Replacements in a minibinder designed against a plasmid stabilization protein

The target was a plasmid stabilization protein from unclassified Bacteroidota.

Target sequence: MAKQLTVRWTEQALDSFEDMALQLIENWNYKIAQDFDNDVQELIERLENNAKLCPPSKVKKLRKCVFHKNASLIYRVKSSTIELITFIDNRSNHHF

Starting design, an 86-residue minibinder: MAARDLLRFARAVFKFLRDNDFPEEVIEEVVDFLMDEISRLARSADEAEAPTLKFLRKLMTRYFQQFLKNRRDKDDDDDDDDDDEQ

Co-folded model of the target and the binder:
Amino acid sequence: MAKQLTVRWTEQALDSFEDMALQLIENWNYKIAQDFDNDVQELIERLENNAKLCPPSKVKKLRKCVFHKNASLIYRVKSSTIELITFIDNRSNHHF
Amino acid sequence: MAARDLLRFARAVFKFLRDNDFPEEVIEEVVDFLMDEISRLARSADEAEAPTLKFLRKLMTRYFQQFLKNRRDKDDDDDDDDDDEQ
Repeated sequence: MAKQLTVRWTEQALDSFEDMALQLIENWNYKIAQDFDNDVQELIERLENNAKLCPPSKVKKLRKCVFHKNASLIYRVKSSTIELITFIDNRSNHHF
Repeated sequence: MAARDLLRFARAVFKFLRDNDFPEEVIEEVVDFLMDEISRLARSADEAEAPTLKFLRKLMTRYFQQFLKNRRDKDDDDDDDDDDEQ
């Protein structure tokens, strides 16, 4: 029986999420951005119930969720919290 | 586009207040003012723009709530690694 952990957003995660949502509105429309937001909220709920849902990234202690065709979440598990580190664009040259 | 520009401006103002160590109460007052302005703009927007403005207002509200939660939780940060899941 897995314990439910509390999710904590770092400032970088908040900023990157907002930047992505604004880019989706700008390049497409608000419905695409709303779908993105829904996907993120669903992912967060799954992480609260299973902190090791997504595999480790190339960076130690960090995990990478590829949860959207254009985006991934980088997060870290602590003893009682799940710390969201940043959202990344799958099309960029990231090393996570 | 006007809505997007307003939100980028609002976020920039918020970050400026944070970066210059303004008290949380001042930050809250400025955020409330900006949210009221976004709401006024949504009332004057046509039907195609109003949902976008409401969505963006929702995102700003969550941003601010998470920012406040983070400030409280930083001093209580758990340092344990995730080594054991029994």

All structures and binding outcomes described here were computed rather than measured.

Candidate 1. Swapping R11L, L59F and Y63K into the binder was predicted to leave it much weaker than the starting design. Originally, R11 on helix 1 formed salt bridges with target E18 and D19. On helix 3, L59 rested against target F17, while Y63 touched target L14 and hydrogen-bonded to target D15. The variant could not be placed reliably, so its contacts were unknown. Removing a positive charge from an acidic patch may have contributed. The starting design was retained.

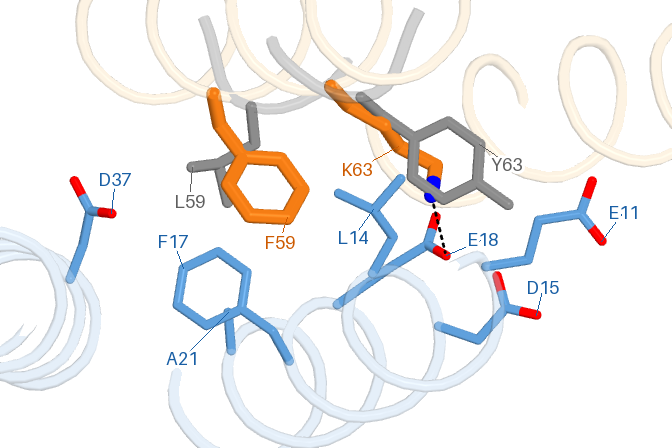
Binder replacements Y63K and L59F near target L14, D15, F17 and E18, with old side chains in gray, new ones in orange and target residues in blue. Each close-up shows one of several predicted models, with close polar atoms joined by dashes; some don't hold up in repeat predictions, and the text doesn't count them.

Candidate 2. The F55S, Y63N and D80E variant had a lower predicted affinity than the starting design and was discarded. F55 had spanned target I25, A33, Q34 and D37, whereas serine offered only a hydrogen bond to the last of these. N63 still touched target L14 but hydrogen-bonded to target E18 instead of D15, and loop position 80 traded contact with target S79 for a salt bridge to target R76. The binder shifted, separating its K15 from target D15. The new polar contacts apparently did not compensate for two lost aromatic rings.

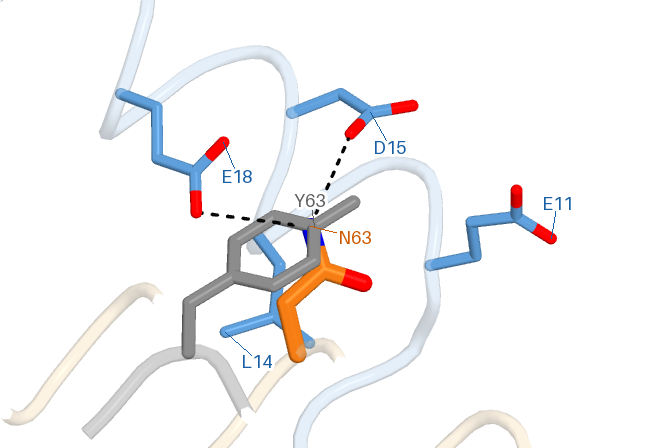
Binder replacement Y63N with target E11, L14, D15 and E18.

Candidate 3. Following E29R, N70D and D80G, computed affinity decreased, and the starting design stood. N70 had hydrogen-bonded to the backbone of target W9; aspartate, which lacks the amide donor, paired with target R8 instead. G80 lost the contact with target S79, and position 29 on helix 2 had no lasting target contact in either form. Either lost interaction could have mattered.

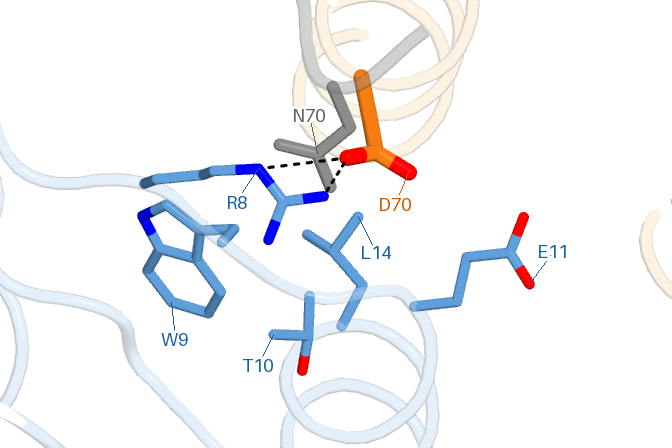
Binder replacement N70D beside target R8, W9 and T10.

Candidate 4. Introducing F22A and L59F gave a weaker binder in the prediction, and neither was kept. F59 reached beyond target F17 to target E18 and A21, but the binder moved and its K15 lost the salt bridge to target D15. Binder loop position 22 engaged the target neither before nor after. The ring at 59 may have been too bulky for the original fit, or F22A may have loosened the binder's own fold.

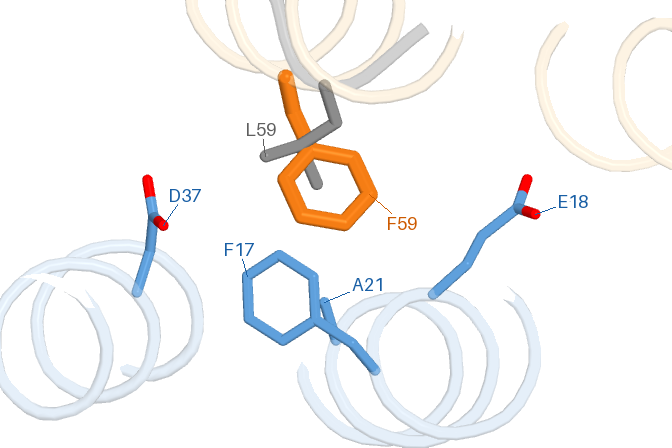
Binder replacement L59F among target F17, E18, A21 and D37.

Candidate 5. The modelled affinity of the R18Y and M60N variant was about the same as that of the starting design, which remained the best design so far. Y18 substituted a hydrogen bond for the arginine's packing and salt bridge with target E11, and position 60 only grazed target E18 in both forms. Binder F67 gained contact with target E11 and L14, possibly offsetting the lost charge pair.

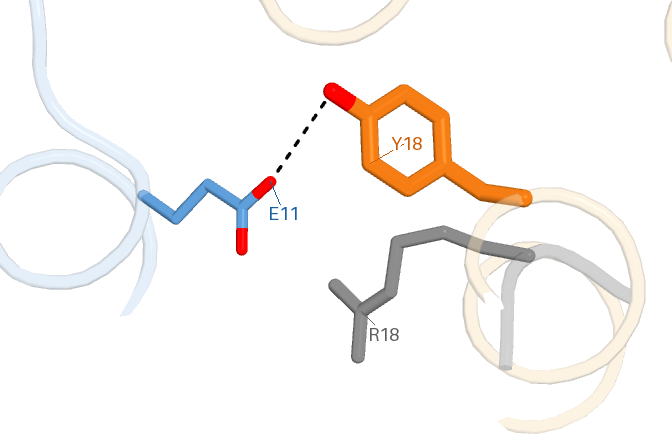
Binder replacement R18Y next to target E11.

Candidate 6. After R18F and Y63R, predicted affinity increased greatly. R63 kept the tyrosine's contact with target L14 and formed salt bridges with target D15 and E18. Arginine plausibly suited this site because its aliphatic stem can lie against leucine while its charged tip serves two carboxylates. F18 gave up contact with target E11, and binder K15 parted from target D15, but binder R11, F55 and M60 gained packing. The contacts pointed to Y63R, although it was not tested alone. Both replacements were carried forward.

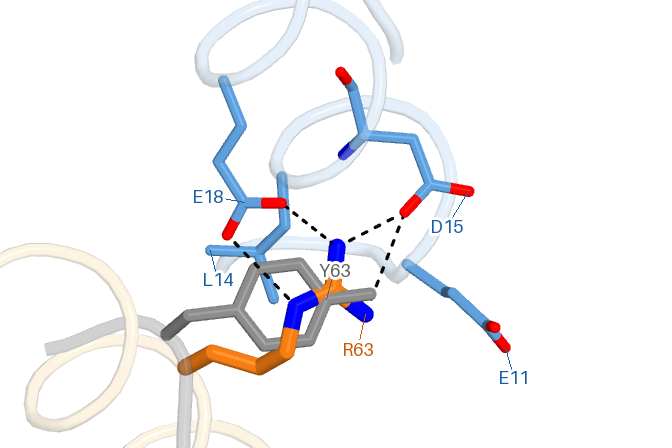
Binder replacement Y63R with target E11, L14, D15 and E18.

Candidate 7. Swapping in R63E and K69E was predicted to leave the binder far weaker than the best design so far, and both were dropped. E63 still touched target L14, but it lost both salt bridges and set a negative charge close to target E18. E69 lost the lysine's hydrogen bond to the backbone of target V7, and binder R11 lost bonds to target D15 and D19. Repulsion at the acidic patch was a likely contributor.

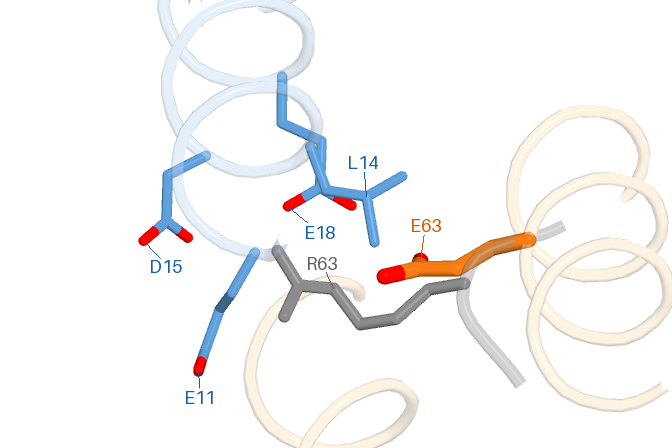
Binder replacement R63E with target E11, L14, D15 and E18.

Candidate 8. The L59E and D84G variant's computed affinity was lower, so it was set aside. L59 had lain against target F17 and E18. Glutamate kept the first contact but brought its charge near target D37, and binder F55 lost touch with target A33. Position 84 had no persistent target contact either way, suggesting that the cost came from placing a carboxylate in a partly nonpolar site bordered by acids.

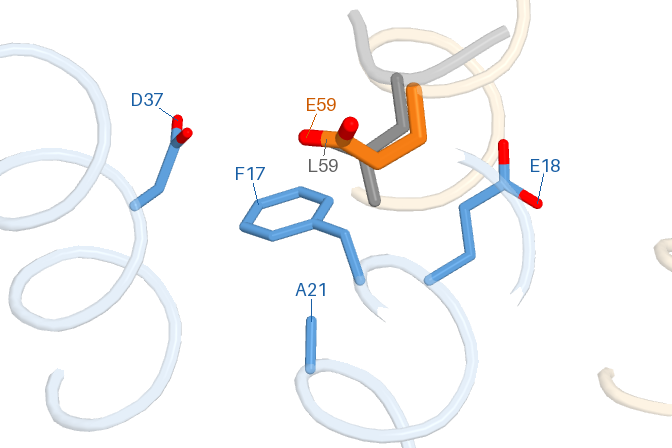
Binder replacement L59E among target F17, E18, A21 and D37.

Candidate 9. With T52A and F67W, modelled affinity decreased, and neither was adopted. A52 preserved the threonine's contact with target I25. F67 had nestled against target E11 and L14, whereas tryptophan found no stable contact. The larger ring may not have fitted there, though an effect of the smaller residue at 52 could not be excluded.

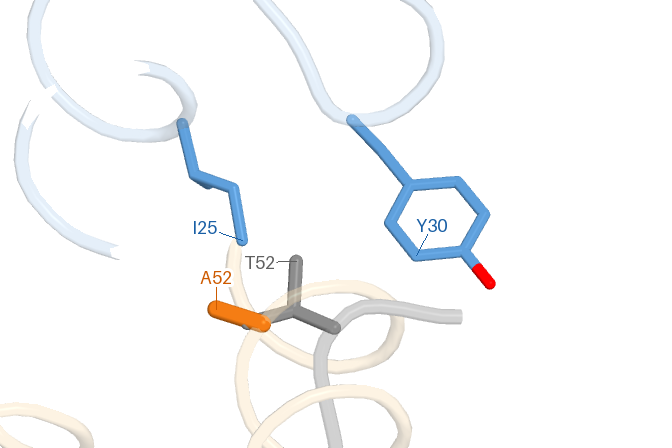
Binder replacement T52A beside target I25 and Y30.

Candidate 10. Introducing L6V, F18R and K69D was predicted to make the binder stronger. Restoring R18 recovered its packing and salt bridge with target E11. D69 lost the hydrogen bond to the backbone of target V7, and position 6 remained without a steady target partner. Binder R62 gained packing against target W9 and L14, while binder K15 and F67 lost contacts. The recovered charge pair was a plausible source of the gain, but it was not isolated. All three replacements entered the best design so far.

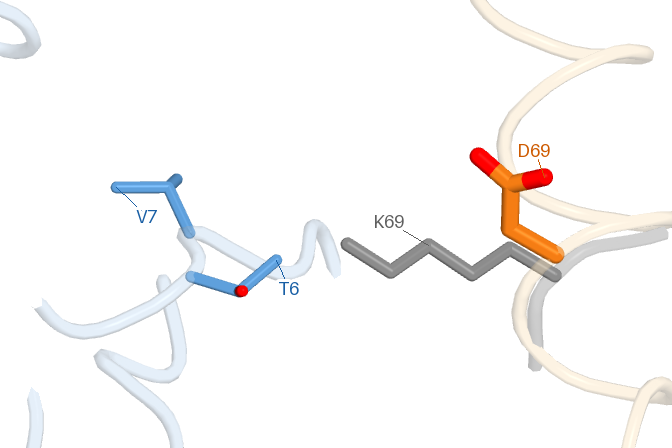
Binder replacement K69D near target T6 and V7.

Candidate 11. The F14T and P51Q variant's predicted affinity roughly equalled that of the best design so far, which was retained. Q51 lay against target Y30 as proline had, while T14 only brushed target E11, where phenylalanine had packed. Binder R63 gained a salt bridge to target E11, perhaps balancing this loss and those between binder M60 and target E18 and between binder N70 and the backbone of target W9.

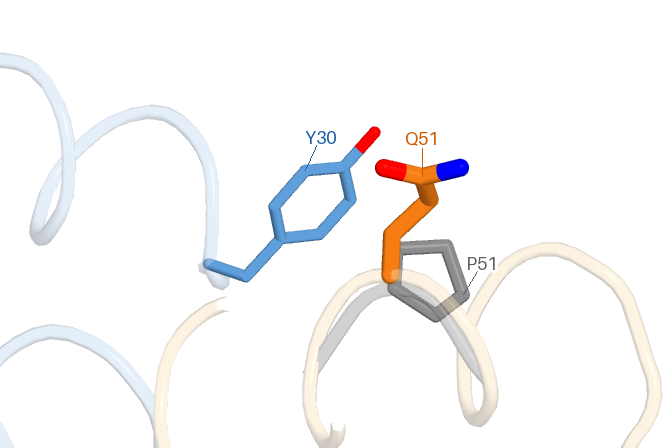
Binder replacement P51Q next to target Y30.

Candidate 12. Following M1S, P51Q and F55V, computed affinity was essentially maintained, and none was carried forward. V55 held on to target I25 and Q34 but no longer reached target A21, A33 or D37. Q51 again met target Y30, and residue 1 stayed at the margin of the interface. A smaller hydrophobic side chain therefore seemed sufficient at 55, at least in this combination.

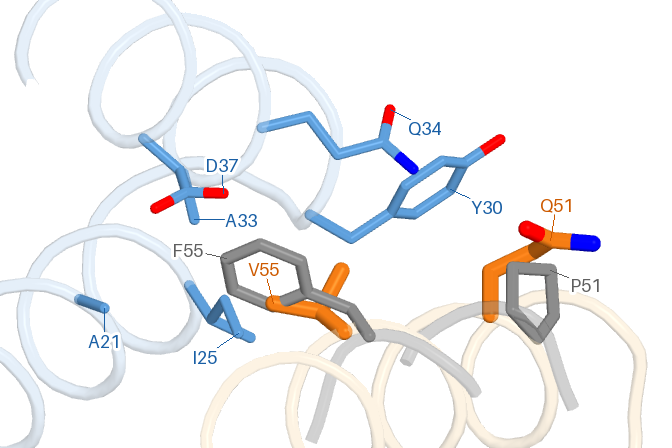
Binder replacements F55V and P51Q with target A21, I25, Y30, A33, Q34 and D37.

Candidate 13. Swapping in M1S, L59F and K74A left a far weaker binder in the model, and the candidate was rejected. F59 added target E18 and A21 to the leucine's contact with target F17, but the binder was displaced, pulling its L7 off target E18 and its T52 off target I25. S1 lost only glancing contacts, and position 74 had no steady ones to lose. The resemblance to candidate 4 suggested that phenylalanine at 59 gained local contact at the expense of the wider fit.

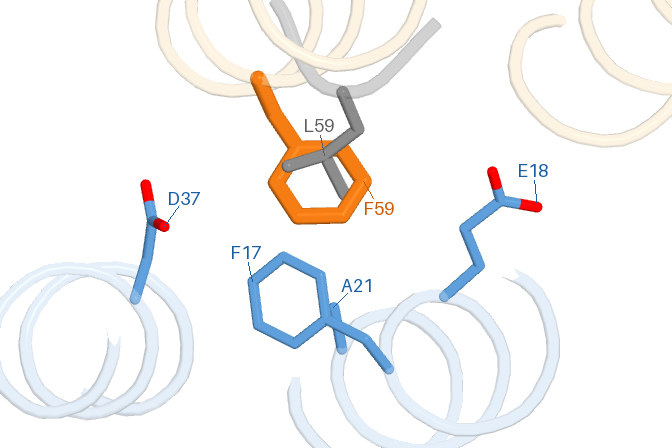
Binder replacement L59F with target F17, E18, A21 and D37.

Candidate 14. The expected affinity of the A3P and A48E variant was about unchanged, and the best design so far stood. P3 lost the alanine's faint contact with target L22, and loop position 48 stayed unengaged. Salt bridges appeared between binder R63 and target E11 and between binder D79 and target R76, without evident benefit. Proline was probably tolerated because it disturbs a helix least near the first turn.

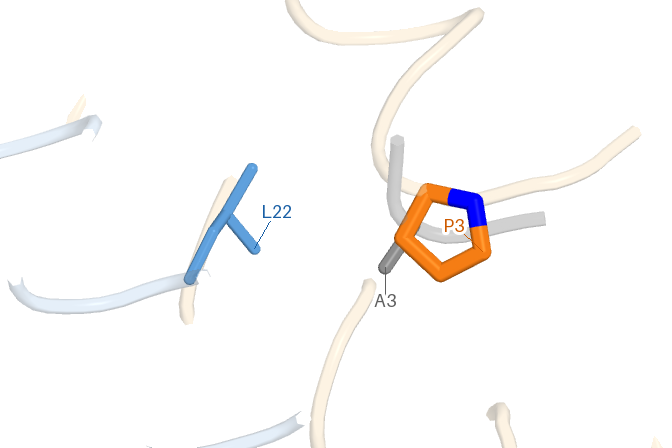
Binder replacement A3P near target L22.

Candidate 15. After R43A and A48E, predicted affinity held about level, and neither was kept. Neither position 43, on helix 2, nor position 48 had a lasting target contact before or after, which probably explained the indifference. Target R8 gained a salt bridge with binder D73 and lost packing with binder N70.

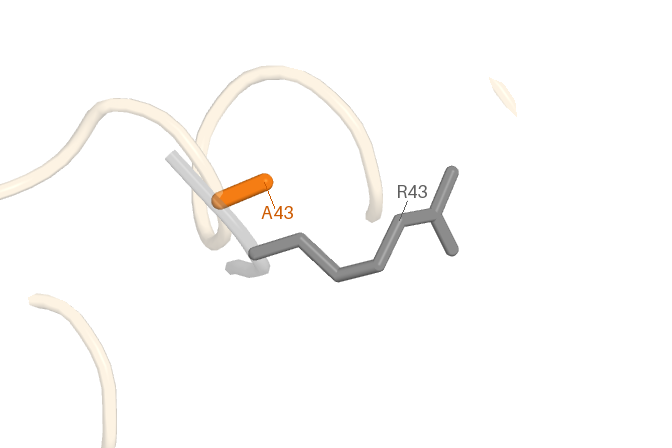
Binder replacement R43A, with no target residue close enough to be drawn.

Candidate 16. Introducing F14L and K58Q was computed to weaken the binder, and both were discarded. K58 had formed a salt bridge with target D37, whereas neutral glutamine merely skimmed target Q34. Leucine at binder position 14 lost the contact with target E11. Because much of that contact had been given up without net cost in candidate 11, the missing charge at 58 seemed the likelier cause. New contacts from binder M1 and R63 did not make up the difference.

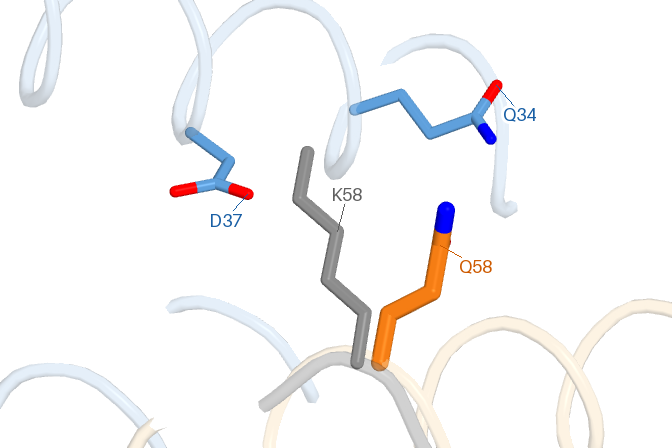
Binder replacement K58Q beside target Q34 and D37.

Candidate 17. The L7I and D78N variant had much the same modelled affinity as the best design so far and did not replace it. Isoleucine kept the leucine's contact with target L22 but not with target E18, and N78 lost a marginal contact with target K78. Binder D73 gained a salt bridge to target R8. Preserving the hydrophobic contact at position 7 may have been enough.

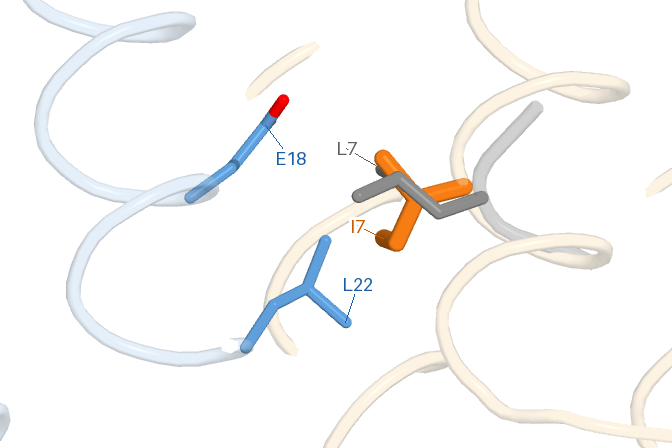
Binder replacement L7I with target E18 and L22.

Candidate 18. Following R4Y and P51L, predicted affinity decreased sharply, and neither was adopted. R4 had lain along target L22 and formed a salt bridge with target E26, while P51 had rested on target Y30. No dependable arrangement of the complex emerged, so new contacts could not be assigned. Tyrosine cannot form that salt bridge, and glutamine had been tolerated at 51, which cast suspicion on R4Y without clearing P51L.

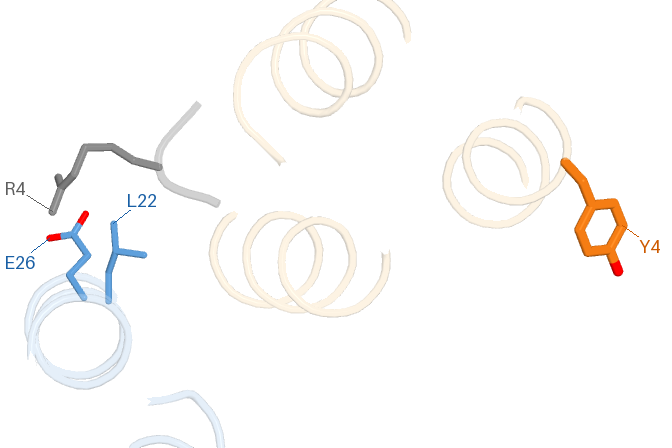
Binder replacement R4Y near target L22 and E26, with the variant laid onto the earlier design's pose.

The best design overall was candidate 10, which was predicted to bind far better than the starting design and had a confidently modelled interface. It differed from the start by L6V, Y63R and K69D, position 18 having returned to arginine.

Final sequence: MAARDVLRFARAVFKFLRDNDFPEEVIEEVVDFLMDEISRLARSADEAEAPTLKFLRKLMTRRFQQFLDNRRDKDDDDDDDDDDEQ

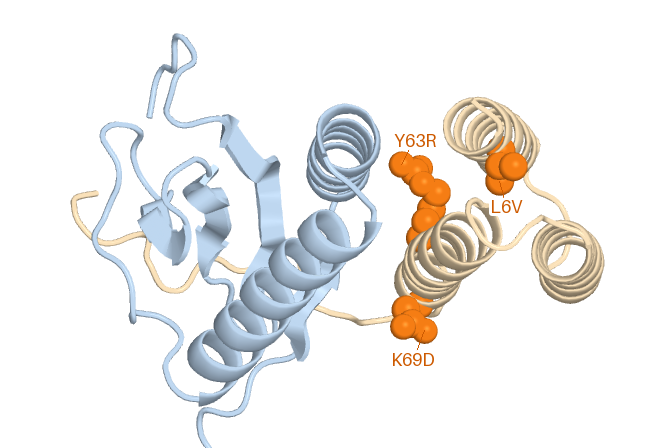
The whole final complex, with the target in pale blue, the binder in pale orange and side chains that differ from the start as orange spheres.

Taken together, the predictions favored long, positively charged side chains on binder helices 1 and 3, facing the target's acidic surface. R4 paired with target E26, R11 with target D15, E18 and D19, and R18 with target E11, although that position also tolerated aromatic residues. K58 and R62 both paired with target D37. At 63 the favored residue was arginine, which covered target L14 while bridging target D15 and E18.

Between these charges, the models favored closely fitting, mostly nonpolar packing: leucine at 59 against target F17, phenylalanine or valine at 55 against target I25, leucine or isoleucine at 7 against target L22, and proline or glutamine at 51 against target Y30. The amides of binder Q66 and N70 added hydrogen bonds to the backbone of target W9.

The predictions disfavored acidic residues at binder positions 59 and 63, phenylalanine at 59, and removal of the positive charge at 4, 11 or 58. Serine at 55, tryptophan at 67 and aspartate at 70 also appeared only in candidates predicted to be weaker. Because every candidate combined replacements, these preferences for individual positions remained inferences.